The target was human T cell receptor alpha variable 26-1, a variable domain from the receptor that T cells use to recognize antigens. The site lay across several of its strands and the adjoining loops, a surface mixing tyrosines and aliphatic side chains with polar and positively charged ones.

Target sequence: KTTQPTSMDCAEGRAANLPCNHSTISGNEYVYWYRQIHSQGPQYIIHGLKNNETNEMASLIITEDRKSSTLILPHATLRDTAVYYCIVRV

Starting sequence of the 64-residue helical minibinder: QIPEEEIIEFAFNAALVDSPGVEEEERQLAKRDIRRFKREVREAGITDPRARRLLAEADRLLAQ

Predicted starting complex, target first:
């Protein structure tokens, strides 16, 4: 399943928080985040099942009931301007 | 007759399959979702020309 894509224009040097609602998520489905920068193919960002995750690009915060999550870009710049996709998949 | 959300998801997964910079694991996840899309379209009995074109595109993507 996928949610509607989100366009993000970033103010340089600030954290960006992108929400995702997935109230129908099942127990074996992961939350994946991708982005698509203009004229480029999709880029993987991060994924998680139920624990919060952090990597070089982002943090993913998943609620205890797993019905929503937030992608955090801790130092968003204009280079992070993209369409962001939140995708739930097995 | 295909819901718009399903068309958007198909287009995104197609972009993942066609992208040369995508890791093979991500490509295979995209292909799995494309297979699910095909199954759902067939089970719903959707046969209009747009659906037929999307199913043909799905077959092309899965053959890669």
């Amino acid at each position: 399943k996928t949610t509607q894509p989100t366009s993000m224009d970033c103010a340089e040097g600030r954290a960006a928080n992108l929400p995702c609602n997935h109230s129908t998520i099942s127990g074996n489905e992961y939350v994946y985040w991708y982005r698509q920068i203009h004229s480029q193919g999709p880029q993987y960002i991060i994924h998680g099942l139920k624990n919060n995750e952090t990597n070089e690009m982002a943090s993913l915060i998943i609620t205890e009931d797993r019905k929503s999550s937030t992608l955090i870009l801790p130092h968003a710049t204009l280079r992070d301007t993209a369409v962001y996709y939140c995708i739930v998949r097995v | 007759q295909i819901p718009e959300e399903e068309i958007i998801e198909f287009a995104f997964n197609a972009a993942l399959v066609d992208s040369p910079g995508v890791e093979e694991e991500e490509r295979q996840l995209a292909k799995r979702d494309i297979r699910r899309f095909k199954r759902e379209v067939r089970e719903a009995g959707i046969t209009d020309p747009r659906a037929r074109r999307l199913l043909a595109e799905a077959d092309r993507l899965l053959a890669q």

Every structure and outcome here was computed, and none was measured in a lab.

Step 1 put G21R into a binder loop. Gly21 had no known partners, since the starting design could not be placed reliably on the target. With arginine swapped in, the binder was predicted to bind much as before. Its placement remained uncertain, and the mutation was dropped.

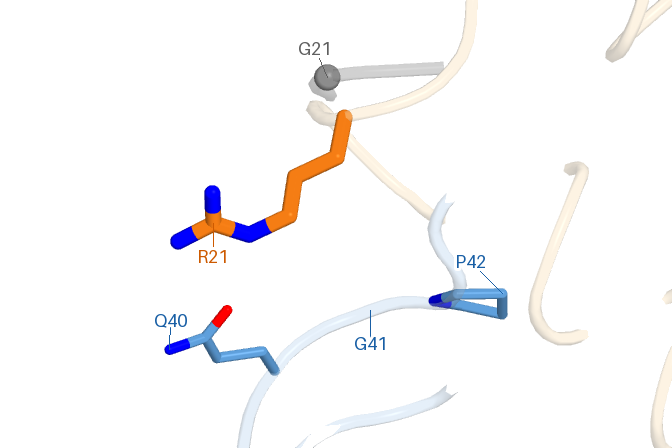
G21R beside target Gln40, Gly41 and Pro42, with the old side chain gray, the new one orange and target residues blue. Dashes in these pictures mark polar contacts in a single prediction; the discussion ignores those that don't recur across predictions.

Step 2 combined G21R with F12M in helix 1, where Phe12 likewise had no assignable contacts. The variant showed slightly better predicted binding and became the parent sequence, the base for further mutations. Met12 settled against target Pro42, Tyr85 and Ile87, while Arg21 hydrogen-bonded to target Gln40 and the Gly41 backbone. Since G21R alone had not helped, the flexible, hydrophobic methionine was the likelier cause.

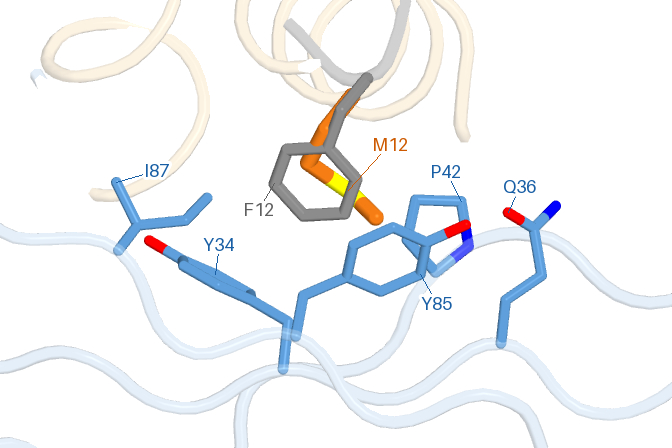
F12M among target Tyr34, Gln36, Pro42, Tyr85 and Ile87.

Step 3 tried E26H in helix 2, where Glu26 hydrogen-bonded to target Tyr34 and leaned on Tyr44. In the prediction, the sequence containing E26H probably bound more loosely, and it was set aside. No dependable binding position emerged, perhaps because histidine could not reproduce the glutamate's bond to the tyrosine.

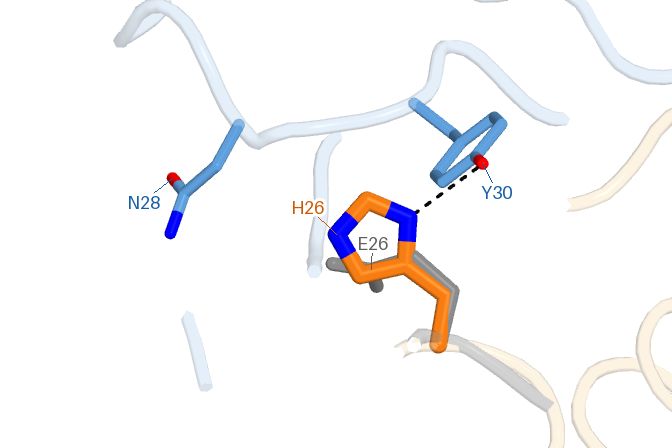
E26H near target Asn28 and Tyr30, with the parent overlaid on the new pose.

Step 4 made L16M at a helix 1 leucine resting on target Tyr34 and Pro42. The variant's modelled binding paralleled that of the parent sequence, which stayed in place. Met16 kept the same partners, suggesting that either hydrophobic side chain could serve. Elsewhere, binder Met12 reached target Tyr34, while binder Arg21 lost its hydrogen bonds.

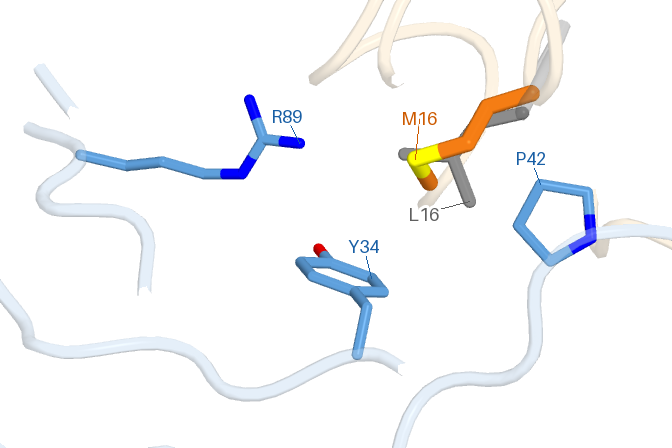
L16M beside target Tyr34, Pro42 and Arg89.

Step 5 introduced M12S, replacing the methionine that lay against target Pro42, Tyr85 and Ile87. With serine there, the design ended up a weaker predicted binder. It had no well-defined placement, plausibly because a small polar side chain could not cover this hydrophobic patch.

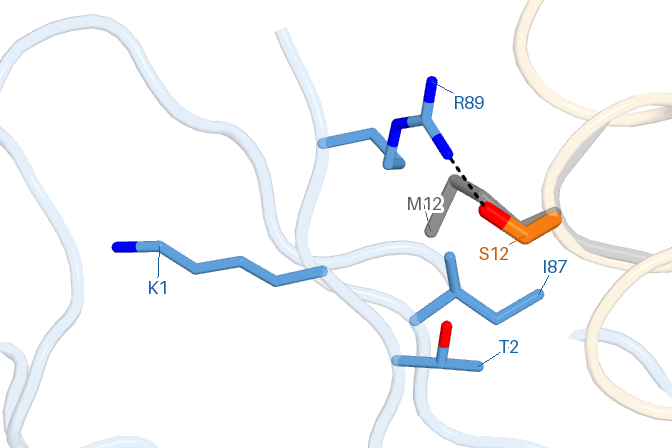
M12S near target Lys1, Thr2, Ile87 and Arg89, with the parent overlaid on the new pose.

Step 6 changed the same methionine with M12A. This variant also showed poorer computed binding and could not be docked with confidence. Alanine is nonpolar, so serine's polarity was probably not the whole problem: the position seemed to need reach. Met12 stayed.

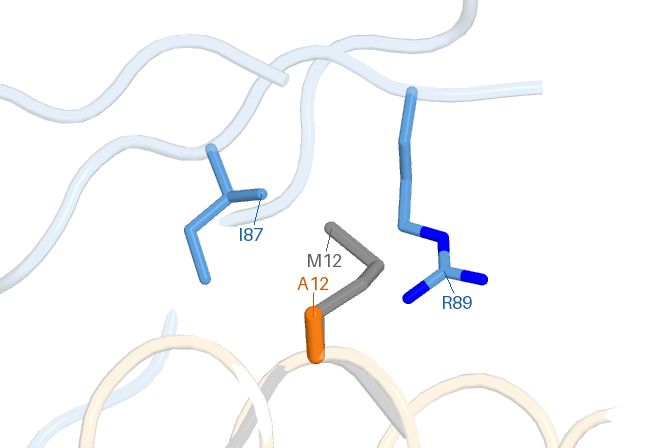
M12A near target Ile87 and Arg89, with the parent overlaid on the new pose.

Step 7 applied R21G, removing the arginine that bonded to target Gln40 and the Gly41 backbone. The resulting sequence was predicted to bind far more tightly and became the parent sequence. Gly21 made no lasting target contact, but binder Met12 added target Tyr34 to its partners. Glycine's backbone freedom may have let helix 1 seat better, outweighing the lost hydrogen bonds. Only F12M now separated the design from the start, isolating that mutation's benefit.

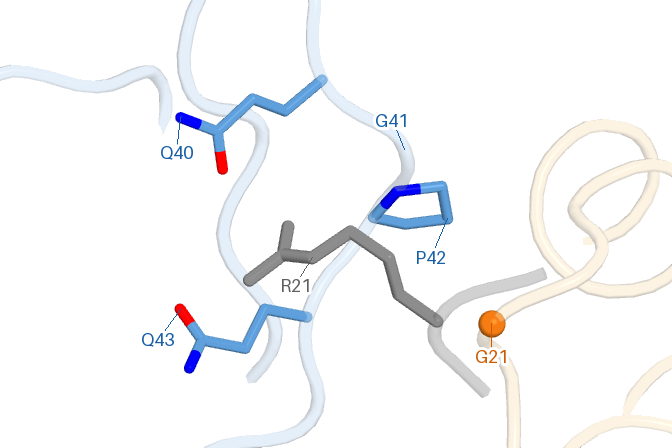
R21G beside target Gln40, Gly41, Pro42 and Gln43.

Step 8 tested L54A in helix 3, where Leu54 had no consistent contact with the target. The variant slightly underperformed the parent sequence in predicted binding and was not kept. Ala54 also stayed off the interface, yet binder Met12 lost touch with target Tyr34. The leucine may have helped from a distance by supporting the binder's fold.

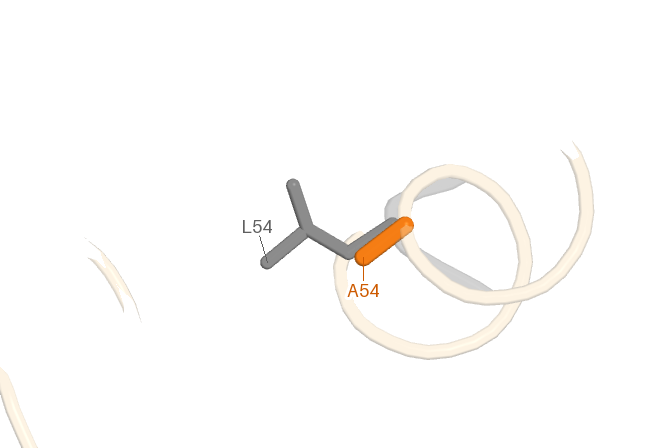
L54A, with no target residue close enough to draw.

Step 9 made R32S in helix 2, where Arg32 hydrogen-bonded to the backbone of target Val90. The swap left a far weaker predicted binder with no reliable placement, so Arg32 remained. Serine was presumably too short to bridge the same gap.

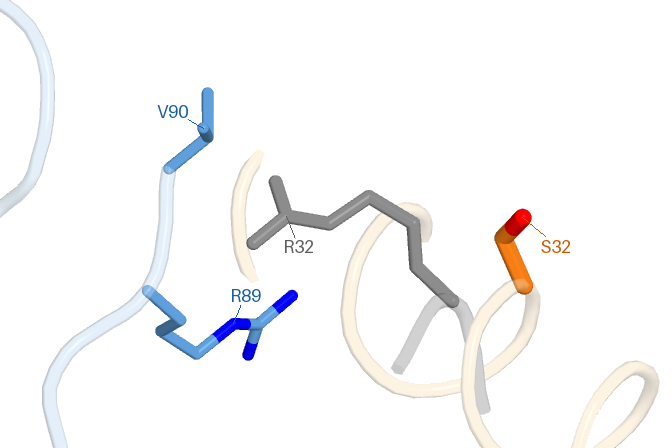
R32S beside target Arg89 and Val90.

Step 10 paired E6Q with A15I in helix 1. Glu6 only grazed target Lys1, while Ala15 sat against target Pro42. The variant showed far poorer modelled binding, lost its defined position and was discarded. Branched isoleucine may have crowded the proline, though neither mutation was tested alone.

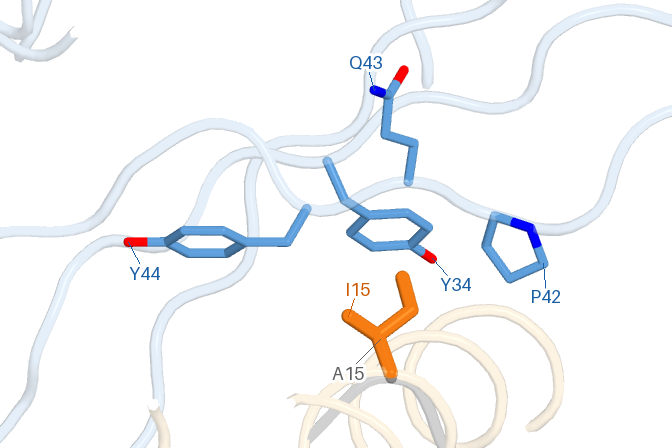
A15I near target Tyr34, Pro42, Gln43 and Tyr44, with the parent overlaid on the new pose.

Step 11 used I8V to trim a helix 1 side chain touching target Pro5 and Tyr85. The sequence containing I8V was expected to bind about as tightly as before, and Ile8 was retained. Valine reached the same residues, so the extra carbon seemed dispensable. Binder Glu5 also gained backbone partners in target Lys1 and Thr2, without evident benefit.

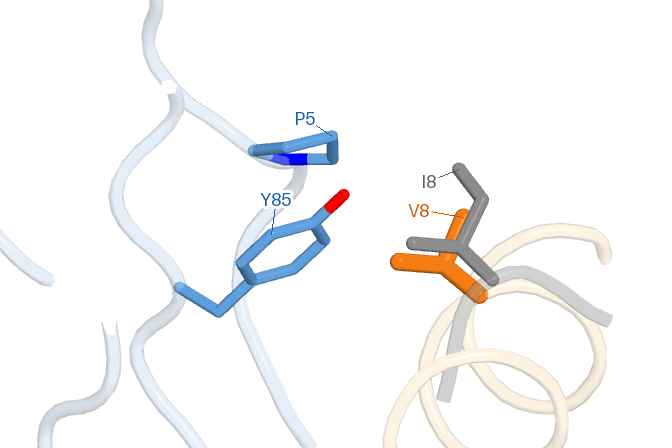
I8V beside target Pro5 and Tyr85.

Step 12 brought E26L and D33E into helix 2. Glu26 had engaged target Tyr34 and Tyr44, and Asp33 had formed a salt bridge with target Arg89. Predicted binding fell far below that of the parent sequence, and both mutations were dropped. Leu26 moved to target Tyr32 and His47, while Glu33 found no steady partner. The whole binder shifted, gaining contacts that included a salt bridge from its Glu9 to target Lys1, but losing the packing of its Ile8 and Ala15. Losing polar anchors may have let it slide, although the two mutations' effects could not be separated.

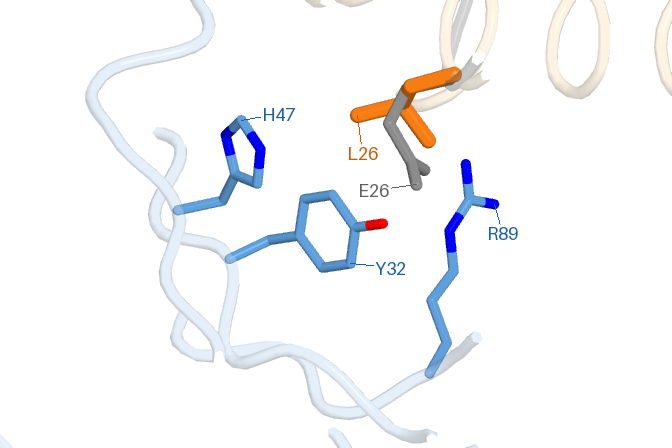
E26L near target Tyr32, His47 and Arg89, with the parent overlaid on the new pose.

Step 13 reversed a helix 1 charge with E9K. Glu9 had touched target Lys1, Thr2 and Ile87, hydrogen-bonding to the Lys1 backbone. With lysine swapped in, the design became a stronger predicted binder and the new parent sequence. Lys9 kept Ile87 and bonded to the backbone of target Val88, while binder Glu5 took up contact with Lys1 and Thr2. Lysine likely suited the spot because its carbon chain can lie on isoleucine while its amine donates to a backbone carbonyl.

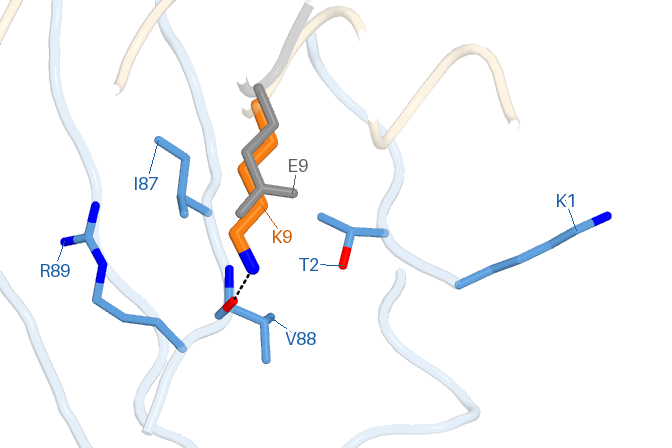
E9K among target Lys1, Thr2, Ile87, Val88 and Arg89.

Step 14 revisited G21R in this new background, at a glycine with no stable target partner. The variant showed poorer computed binding, so glycine stayed. Arg21 merely brushed target Gln40 and Gly41. Contacts appeared elsewhere, including a salt bridge from binder Glu26 to target Arg89, but binder Glu5 and Ile8 lost contacts near the target's N-terminus. As in step 7, the loop residue seemed to affect how helix 1 sat.

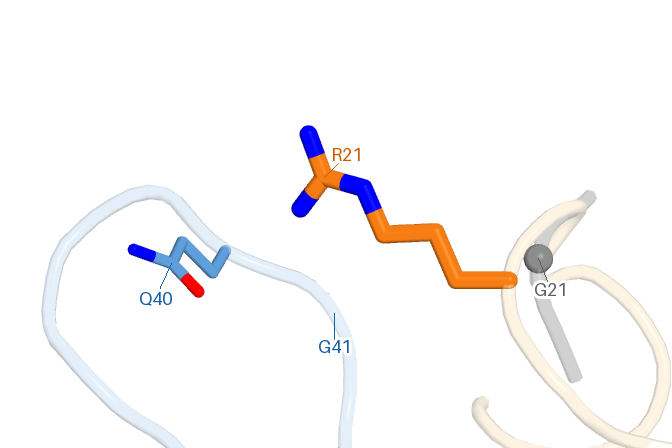
G21R beside target Gln40 and Gly41.

Step 15 made M12F, where Met12 nestled among target Tyr34, Pro42, Tyr85 and Ile87. The sequence containing M12F was predicted to bind more loosely and was not carried forward. Phe12 touched the same residues, but binder Ile8 lost target Gln4 and Tyr85, and binder Lys9 lost Ile87, despite new contacts with target Thr3. The rigid ring probably fitted only at its neighbors' expense.

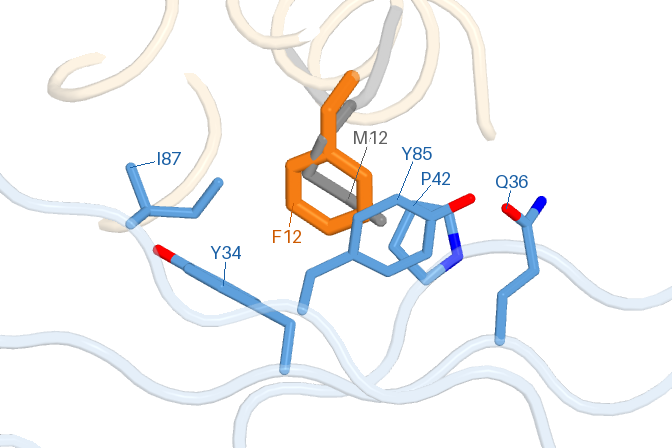
M12F among target Tyr34, Gln36, Pro42, Tyr85 and Ile87.

Step 16 joined N13D to G21R. Asn13 in helix 1 had hydrogen-bonded to target Arg89, while Gly21 had no regular contact. The variant's modelled binding greatly underperformed the parent sequence, with no trustworthy placement, and it was rejected. Aspartate might have been expected to attract Arg89, but any such benefit was not apparent. Because G21R was already unfavorable alone, the share due to N13D remained uncertain.

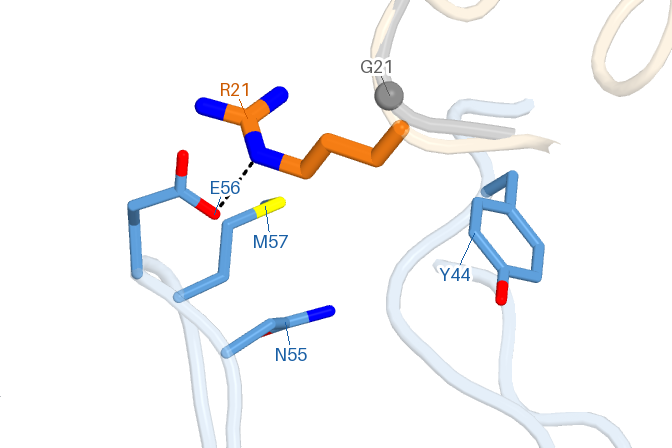
G21R near target Tyr44, Asn55, Glu56 and Met57, with the parent overlaid on the new pose.

Step 17 combined M12L and E26W, changing both the methionine on the hydrophobic patch and the glutamate against target Tyr34 and Tyr44. The design ended up a far weaker predicted binder with no clear docking position, and neither mutation was kept. Leucine's branching, tryptophan's bulk or both could have spoiled the fit.

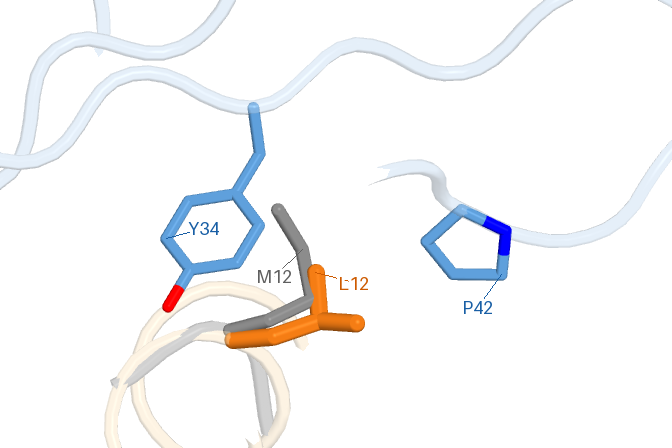
M12L near target Tyr34 and Pro42, with the parent overlaid on the new pose.

Step 18 returned to E26H, with Glu26 still hydrogen-bonded to target Tyr34 and lying against it and Tyr44. The variant's predicted binding was probably poorer, leaving the parent sequence unchanged. His26 instead touched target Tyr30 and hydrogen-bonded to Tyr32, while binder Glu5 and Ile8 lost contacts near the target's N-terminus. Glutamate's bond to Tyr34 may have helped keep the binder in register.

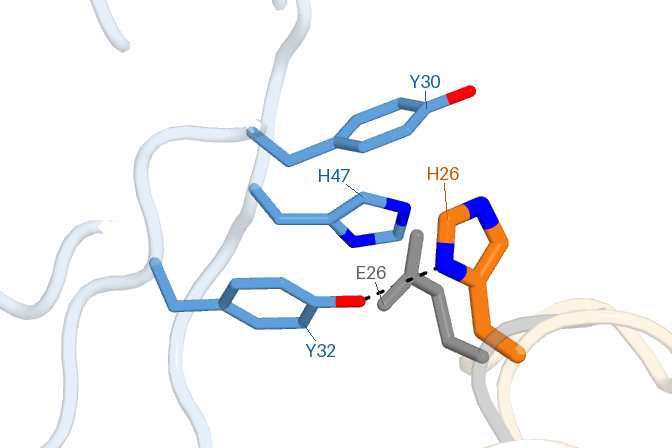
E26H near target Tyr30, Tyr32 and His47, with the parent overlaid on the new pose.

The best design overall came from step 13 and carried F12M and E9K: QIPEEEIIKFAMNAALVDSPGVEEEERQLAKRDIRRFKREVREAGITDPRARRLLAEADRLLAQ

It was predicted to bind far better than the start, with moderate confidence in the modelled interface.

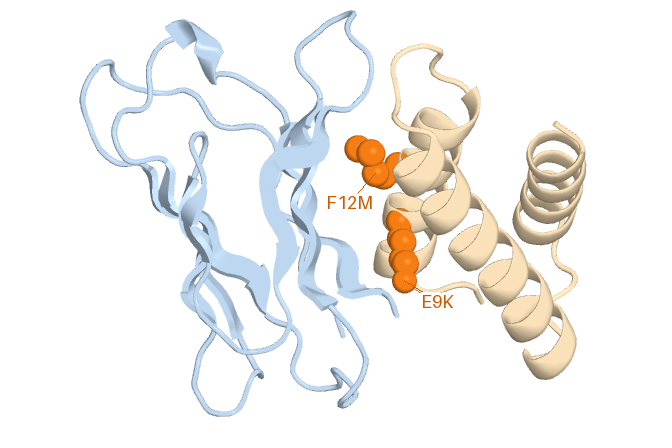
The final complex, with the target pale blue, the binder pale orange and the side chains changed by F12M and E9K as orange spheres.

For this target, the predictions favored a helix laying nonpolar side chains over target Tyr34, Pro42, Tyr85 and Ile87. Binder position 12 did best with long, flexible methionine, ahead of alanine, serine and phenylalanine. Around it, position 8 accepted isoleucine or valine, position 16 accepted leucine or methionine, and small Ala15 lay against target Pro42. At position 9, lysine reaching the target backbone was preferred to glutamate.

The favored polar anchors ran from binder Glu26 to target Tyr34, from binder Arg32 to the target Val90 backbone, and from binder Asn13 and Asp33 to target Arg89, although positions 13, 15 and 33 were only changed alongside other mutations. Off the interface, the predictions preferred glycine at binder position 21 and, slightly, leucine at 54. They argued against a small or aromatic residue at 12, serine at 32, probably histidine at 26, and arginine at 21, even when it offered extra hydrogen bonds.